# Shaping a minibinder against 7,8-dihydroneopterin aldolase

The target is 7,8-dihydroneopterin aldolase, a folate biosynthesis enzyme, here from an Actinomycetes bacterium. The site runs along a helix from His74 to Arg86, continues into the loop at His87 and Asp88, and takes in nearby Arg90, Arg116 and Pro117.

Target sequence: MDRITIRGLVARTSVGVSTEERARPQTVVIDIVIEADLAPAGRSDDLADTISYSEVTAEVAGLVASSSASLLEHLAERIATELLARHDARNVVVEIGKEPPPVPQDVAGISVRIERPGAPEV

The binder is a 76-residue helical protein that faces this site with its first two helices.

Starting binder: SVGNMTLDEIFEEFYKYAGIAQRLKKKSKKEENRKELAAILDAVAKAPFENKDKKEELLRQLIELIEKVKKDVKNQ

The two are predicted to dock like this:
């Protein structure tokens, strides 16, 4: 399936369980994959035939900047809902992680990743 | 009866019907149908997740509109 990929969108947001966490802006890094048929746009060279990655990037950045959530899972679900409401995508994959990782252990990163609608399993 | 969907069911149905609605928007020759579909899709997405009854009501309106537009597309 053809895909548009947005990697490493950096945003600041008020996400966390406590009021103090939400009061301190936190950095999140967002990856988005949009699955859609790209052949019409590839043939026509017409922006109307594709999903605009500029619009998607702006929409996601704006949503994240104005959001307050306890969980990254909730923020990811909101992103998926908004993208599928606005764009003709077959599905979207949204991955969000906090930077730095919000744990005391030495890890390279922690993120949540969702796909909507979910892929059927065999 | 109608109005007893769980939050999980509401999201599953929304994601299914959002795809159908987007494809219908591309097929419909009536600008009013495209505008109405866009408006109701936005309303369902923006309704607060904690307001299950509101999302379910808007989802029903989306499904109703989809059926209307399907008939219009079939006859164009």
């Amino acid at each position: 399936m053809d895909r548009i990929t947005i990697r490493g969108l950096v945003a600041r947001t008020s996400v966390g369980v406590s009021t103090e966490e939400r009061a301190r802006p936190q950095t999140v890094v967002i990856d988005i994959v949009i699955e859609a048929d790209l052949a019409p746009a590839g043939r026509s060279d017409d922006l109307a035939d594709t999903i605009s990655y500029s619009e998607v990037t702006a929409e996601v950045a704006g949503l994240v900047a104005s959001s307050s959530a306890s969980l990254l899972e909730h923020l990811a679900e909101r992103i998926a809902t908004e993208l599928l409401a606005r764009h003709d995508a077959r599905n979207v994959v949204v991955e969000i992680g906090k930077e730095p990782p919000p744990v005391p252990q030495d890890v390279a990163g922690i993120s949540v990743r969702i796909e909507r609608p979910g892929a059927p399993e065999v | 009866s109608v109005g007893n969907m769980t939050l999980d069911e509401i999201f599953e149905e929304f994601y299914k019907y959002a795809g159908i609605a987007q494809r219908l928007k591309k097929k419909s020759k009536k600008e009013e149908n495209r505008k109405e579909l866009a408006a109701i899709l936005d309303a369902v997405a923006k309704a607060p997740f904690e307001n299950k009854d509101k999302k379910e009501e808007l989802l029903r309106q989306l499904i109703e509109l989809i059926e209307k537009v399907k008939k219009d597309v079939k006859n164009q």

All structures and binding effects described here are computed, and none has been measured. Each variant is built from, and compared with, the best design so far, called the reference. Substitutions are always in the binder.

## 1. p.Tyr15Glu + p.Gln22Glu + p.Phe49Trp

This combination scores far below the starting design and yields no reliable pose. In the reference, Tyr15 hydrogen-bonds to the target's Glu77 and lies against Thr81, Leu84, Arg116 and Pro117. Gln22 hydrogen-bonds to the backbone of target Ala85, beside Asp88, while Phe49 rests on target His74, Glu77 and Arg78. The new glutamates may be repelled by the target's acids, and tryptophan may be too large, but these effects cannot be separated.

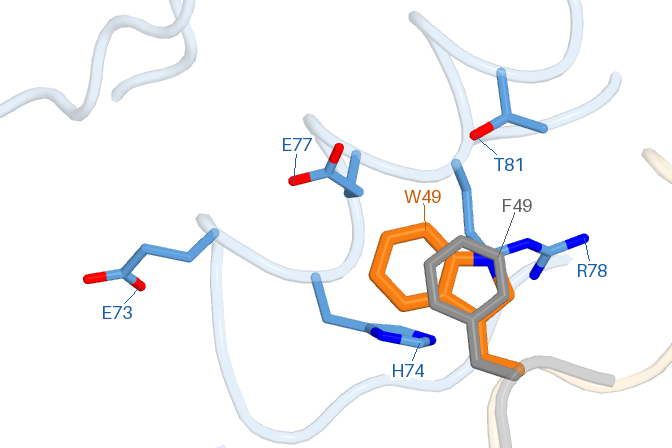
Close-up of p.Phe49Trp laid onto the reference pose near target His74, Glu77 and Arg78, with the old side chain gray, the new one orange and target residues blue. The close-ups each come from a single predicted structure, whose polar contacts are dashed; the text goes by what most predictions agree on, which may be fewer bonds.

## 2. p.Gln22Asp

Aspartate at position 22 is predicted to impair binding severely, with no dependable placement on the target. Glutamine's amide can donate a hydrogen bond to the backbone carbonyl of target Ala85. Aspartate is shorter, cannot normally donate one, and would bring a negative charge toward target Asp88, all plausible reasons for the loss.

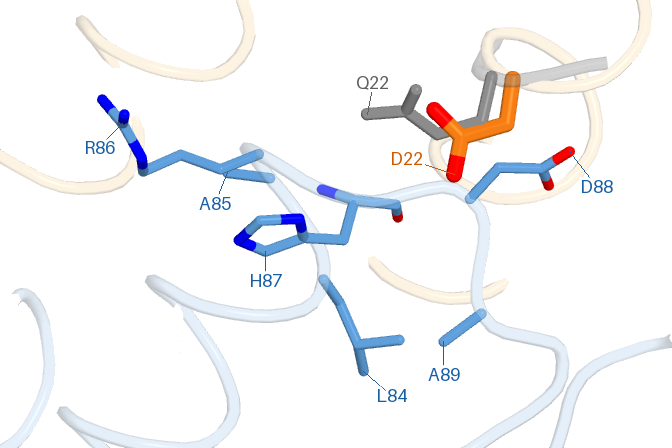
p.Gln22Asp laid onto the reference pose, with target Ala85, His87 and Asp88.

## 3. p.Phe11Trp + p.Ala18Pro + p.Ala45Ser

The modelled interface deteriorates sharply. Phe11 touches target Glu77 in the reference, whereas Trp11 finds no lasting partner. Position 18 goes from grazing target Leu84 to resting on Ala85, and position 45 leaves Thr81 and Glu82 to hydrogen-bond with Arg86.

Other contacts shift too. The binder's Arg23 pairs with Asp88 and Gln22 bonds to the Arg86 backbone, but Phe14 loses Ala85, Tyr15 loses Pro117 and Gln22 loses His87. Proline may distort the first helix, though its effect is not isolated.

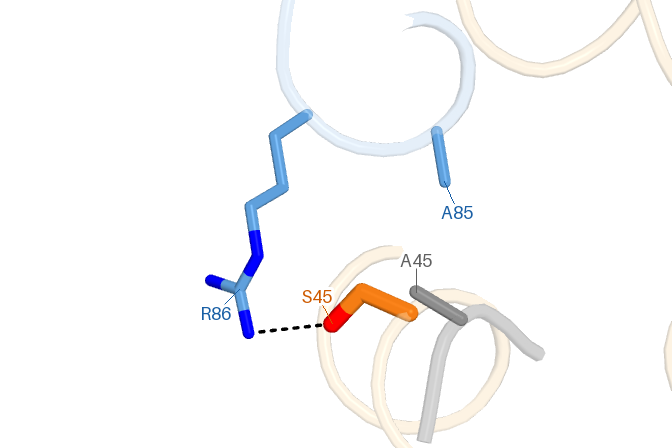
p.Ala45Ser beside target Ala85 and Arg86, with the old binder laid onto the new pose.

## 4. p.Gln22Tyr

With tyrosine here, the binder is predicted to bind much more weakly, and its position becomes uncertain. Gln22 fits against the target's His87 and Asp88 while reaching the Ala85 backbone. Tyrosine can donate a hydrogen bond, but its hydroxyl sits at the far end of a large ring, probably too far out for this niche.

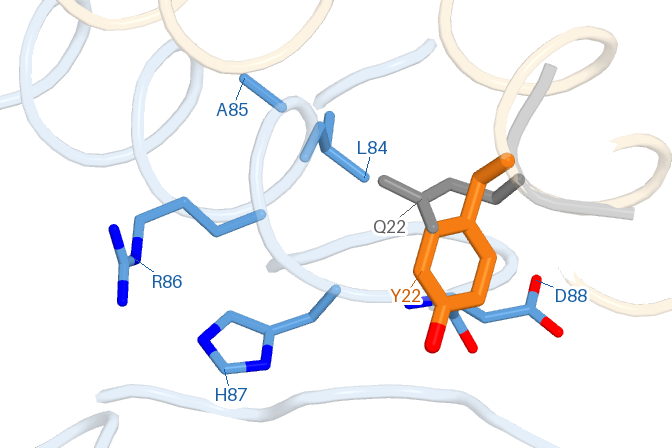
p.Gln22Tyr laid onto the reference pose, among target residues Leu84 to Asp88.

## 5. p.Gln22His

Histidine is predicted to improve binding. Where glutamine bonds to the backbone of target Ala85, His22 engages the backbone of Leu84, Ala85 and His87, and its ring nestles against Arg86, His87 and Asp88. The end of a helix exposes carbonyl groups, and a compact ring bearing hydrogen-bond donors seems to suit them better than an acid or a bulky tyrosine. This variant becomes the reference.

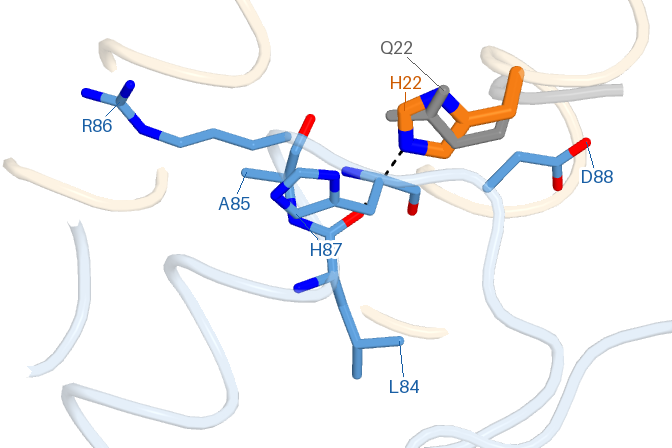
p.Gln22His with target Leu84, Ala85, Arg86, His87 and Asp88.

## 6. p.Asp42Ile

This substitution on the second helix scores above the reference. Asp42 forms a salt bridge with target Arg86, and Ile42 packs against that arginine instead. Exposed salt bridges often contribute little because water competes for both charges, so covering arginine's hydrocarbon stem may be the better trade. The gain comes even though the binder's Phe11 loses contact with Thr81 and Ala45 with Glu82. Ile42 is carried forward.

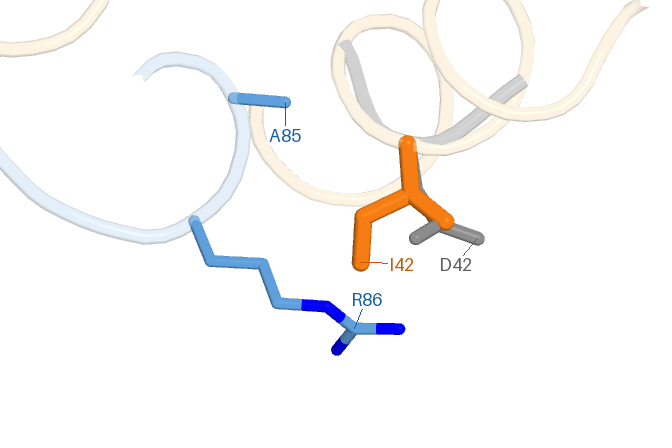
p.Asp42Ile next to target Ala85 and Arg86.

## 7. p.Gly19Arg

The variant scores about level with the reference. Gly19 makes no persistent contact, while Arg19 forms a salt bridge with target Asp88 and lies against Arg90, close to its positive charge. The binder's Phe11 regains Thr81, but Tyr15 loses its hydrogen bond to Glu77. Gains and costs may cancel, and the substitution is not adopted.

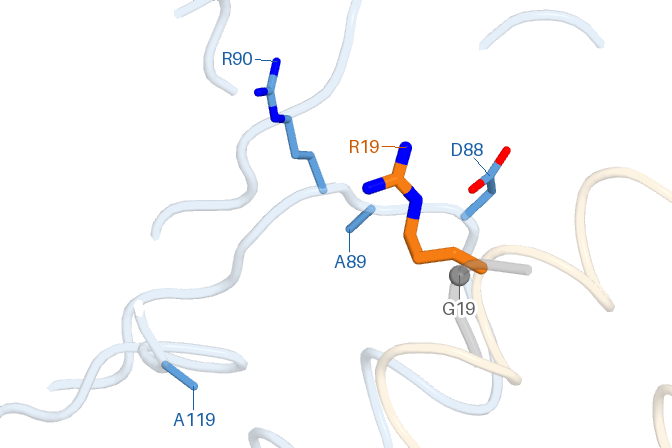
p.Gly19Arg with target Asp88, Ala89 and Arg90.

## 8. p.Phe14Gln + p.Arg23Met + p.Ala45Val

Together these are predicted to impair binding greatly, leaving no trustworthy pose. In the reference, Phe14 covers target Thr81 and Ala85, Ala45 sits against Thr81, and Arg23 has no regular partner. Glutamine gives up a broad nonpolar surface, and branched valine may crowd the space between the helices. Any of the substitutions could contribute.

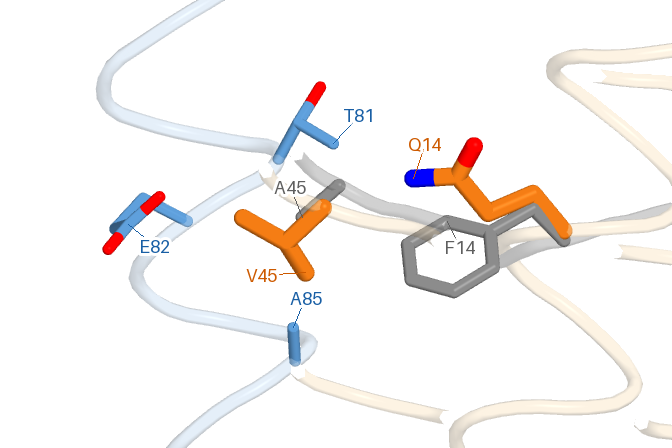
p.Ala45Val and p.Phe14Gln laid onto the reference pose, facing target Thr81, Glu82 and Ala85.

## 9. p.Tyr15Asp + p.Leu41Phe + p.Ala45Gly

This set scores well below the reference, and the complex cannot be modelled with confidence. Tyr15 now hydrogen-bonds to target Glu77 and Thr81 as well as touching Leu84, Arg116 and Pro117, a span aspartate could hardly cover. Phenylalanine enlarges the side chain at 41, which rests on target Ala85. Glycine at 45 removes the methyl group facing Thr81 and tends to loosen helices. How the loss divides among them is unknown.

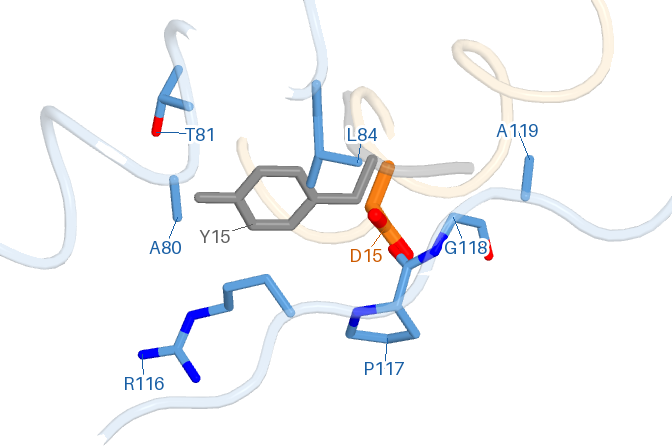
p.Tyr15Asp laid onto the reference pose, near target Thr81, Leu84, Arg116 and Pro117.

## 10. p.Gly19Arg + p.Pro48Leu + p.Lys74Glu

The modelled interface improves. Arg19 again reaches from a previously idle position to pair with target Asp88 and lie against Arg90. Leu48 brushes target Thr81, where proline has no steady contact, and position 74 on the binder's third helix has no lasting target contact before or after. The binder's Phe49 picks up Thr81, while Lys46 loses a salt bridge with Glu82.

Arg19 alone made no clear difference in variant 7, so at least one companion seems to matter. Replacing proline might settle the second helix just before Phe49. All three substitutions enter the reference.

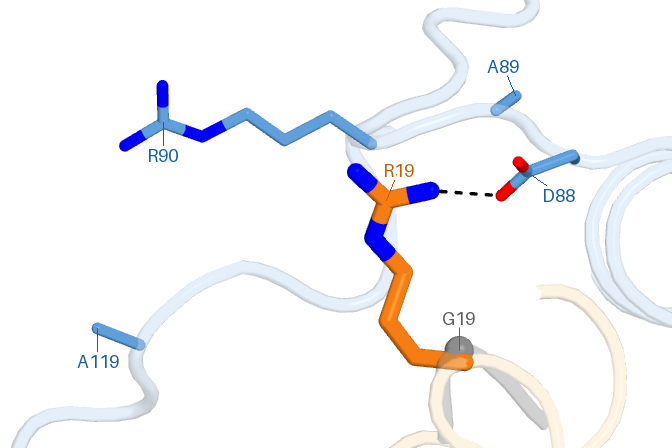
p.Gly19Arg shown with target Asp88, Ala89 and Arg90.

## 11. p.Ile42Leu

Predicted binding is essentially unchanged. Leucine lies against target Arg86 just as isoleucine does, suggesting that nonpolar bulk matters here more than the exact branching. The reference keeps Ile42.

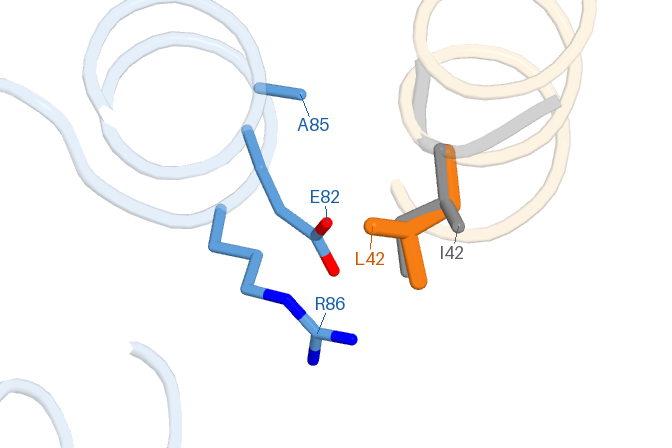
p.Ile42Leu near target Glu82, Ala85 and Arg86.

## 12. p.Leu48Gln

The glutamine variant is predicted to bind far more weakly and has no well-defined pose. Leu48 only skims target Thr81, so its contact does not explain so large a drop. Leucine may support the binder's own packing or shelter the interface edge. Simply lacking proline at this position is apparently not enough.

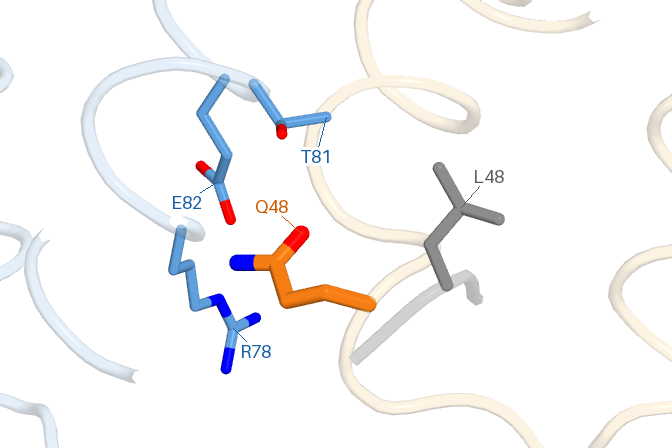
p.Leu48Gln laid onto the reference pose, by target Arg78, Thr81 and Glu82.

## 13. p.Phe49Tyr

Adding this hydroxyl group makes the modelled interface deteriorate drastically, and no convincing pose remains. Phe49 lies across target Glu77, Arg78 and Thr81. Although these residues are polar, their carbon atoms offer a surface for a nonpolar ring. The hydroxyl may clash or be buried without a partner. A tight fit would also be consistent with variant 1, which includes tryptophan here.

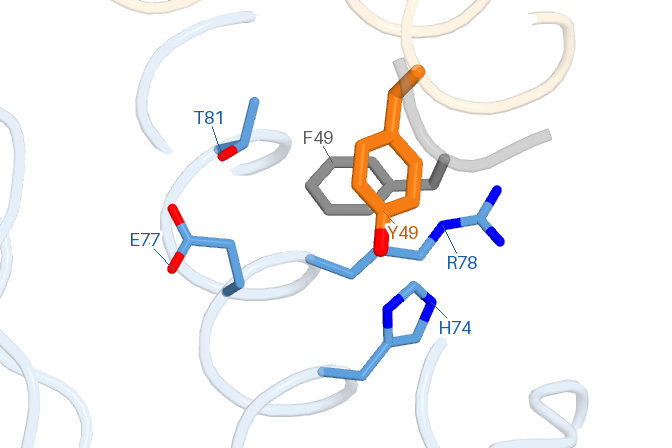
p.Phe49Tyr laid onto the reference pose, against target Glu77, Arg78 and Thr81.

## 14. p.Lys26Tyr

Tyrosine at 26 scores far below the reference, with no credible placement of the binder. Lys26 both packs against target Asp88 and forms a salt bridge with it. A neutral, rigid ring cannot supply that charge pairing and may also fit poorly beside the loop.

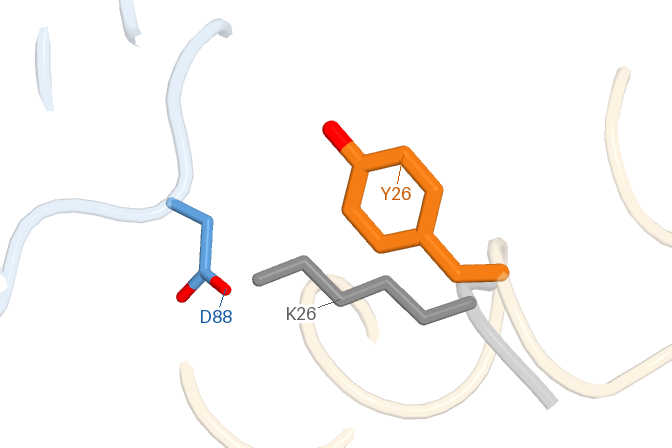
p.Lys26Tyr laid onto the reference pose beside target Asp88.

## 15. p.Arg19Gly

Restoring glycine is predicted to impair binding heavily, and the pose becomes unreliable. It removes Arg19's salt bridge with target Asp88 and its packing on Arg90, and may make the first helix more flexible. The arginine that looked neutral in variant 7 thus matters alongside Leu48 and Glu74: a substitution's value can depend on the rest of the sequence.

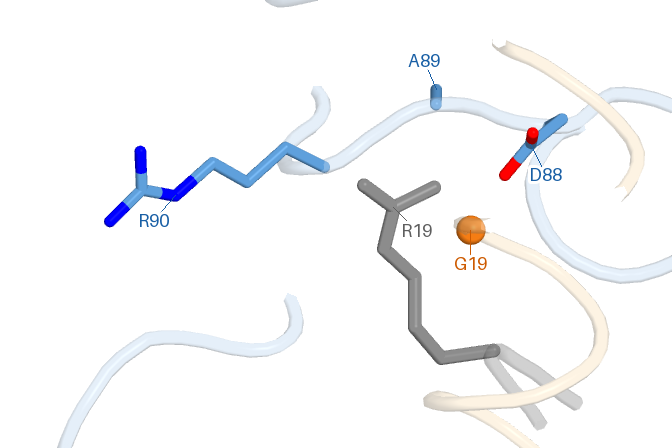
p.Arg19Gly laid onto the reference pose, with target Asp88, Ala89 and Arg90.

## 16. p.Glu12Asp

The modelled interface holds about steady. Neither glutamate nor aspartate makes a sustained target contact from this first-helix position, and the charge is preserved, so little change is unsurprising. Glu12 stays.

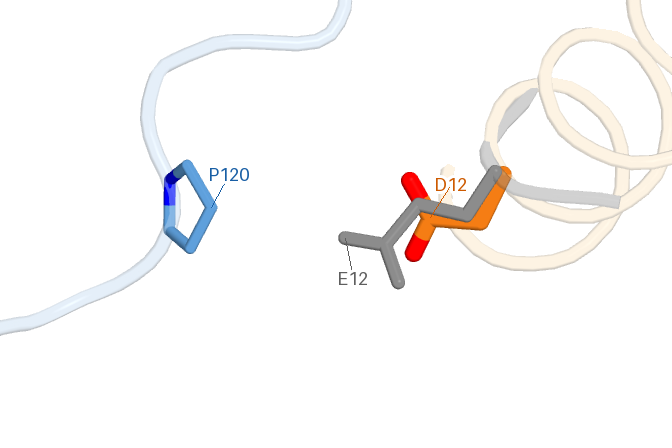
p.Glu12Asp shown with target Pro120.

## 17. p.Lys26Ser

Serine leaves the binder predicted to bind much more weakly, without a dependable pose. It has neither the reach nor the charge to reproduce Lys26's salt bridge with target Asp88. Since small serine and large tyrosine both fare badly, losing the long, positive side chain is a likelier explanation than crowding.

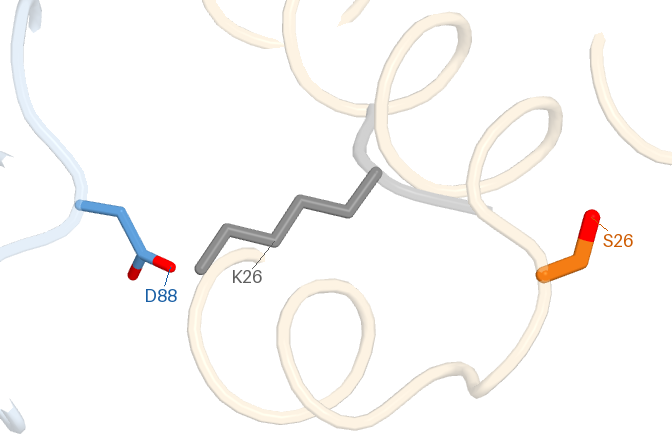
p.Lys26Ser laid onto the reference pose near target Asp88.

## What this target wants from a binder

The best design is variant 10, carrying p.Gly19Arg + p.Gln22His + p.Asp42Ile + p.Pro48Leu + p.Lys74Glu. It scores far above the start, and its interface is predicted with confidence.

Final binder: SVGNMTLDEIFEEFYKYARIAHRLKKKSKKEENRKELAAILIAVAKALFENKDKKEELLRQLIELIEKVKKDVENQ

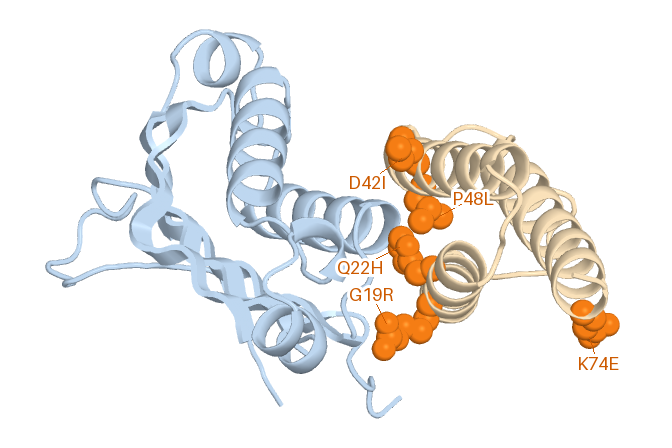
The whole final complex, with the target pale blue, the binder pale orange and side chains that differ from the start as orange spheres.

At the end of the target's helix and the loop beyond, the predictions favor histidine at binder position 22 to engage the backbone, flanked by long, positive Arg19 and Lys26 to pair with Asp88. They argue against aspartate or tyrosine at 22, neutral replacements at 26, and glycine at 19 in the final sequence.

Along the target's helix, they favor nonpolar coverage: isoleucine or leucine at 42 against Arg86, leucine at 48 near Thr81, and phenylalanine at 49 over Glu77, Arg78 and Thr81, with the binder's Glu50 pairing with Arg78 alongside. Glutamine at 48 and tyrosine at 49 are best avoided.

The binder's Phe14, Tyr15, Leu41 and Ala45 complete the modelled core over target Thr81 to Ala85, with Tyr15 also hydrogen-bonding to Glu77 and Thr81. These were changed only in combinations, so their individual requirements are less certain, but the predictions favor keeping the aromatic rings at 14 and 15, the leucine at 41 and the small alanine at 45.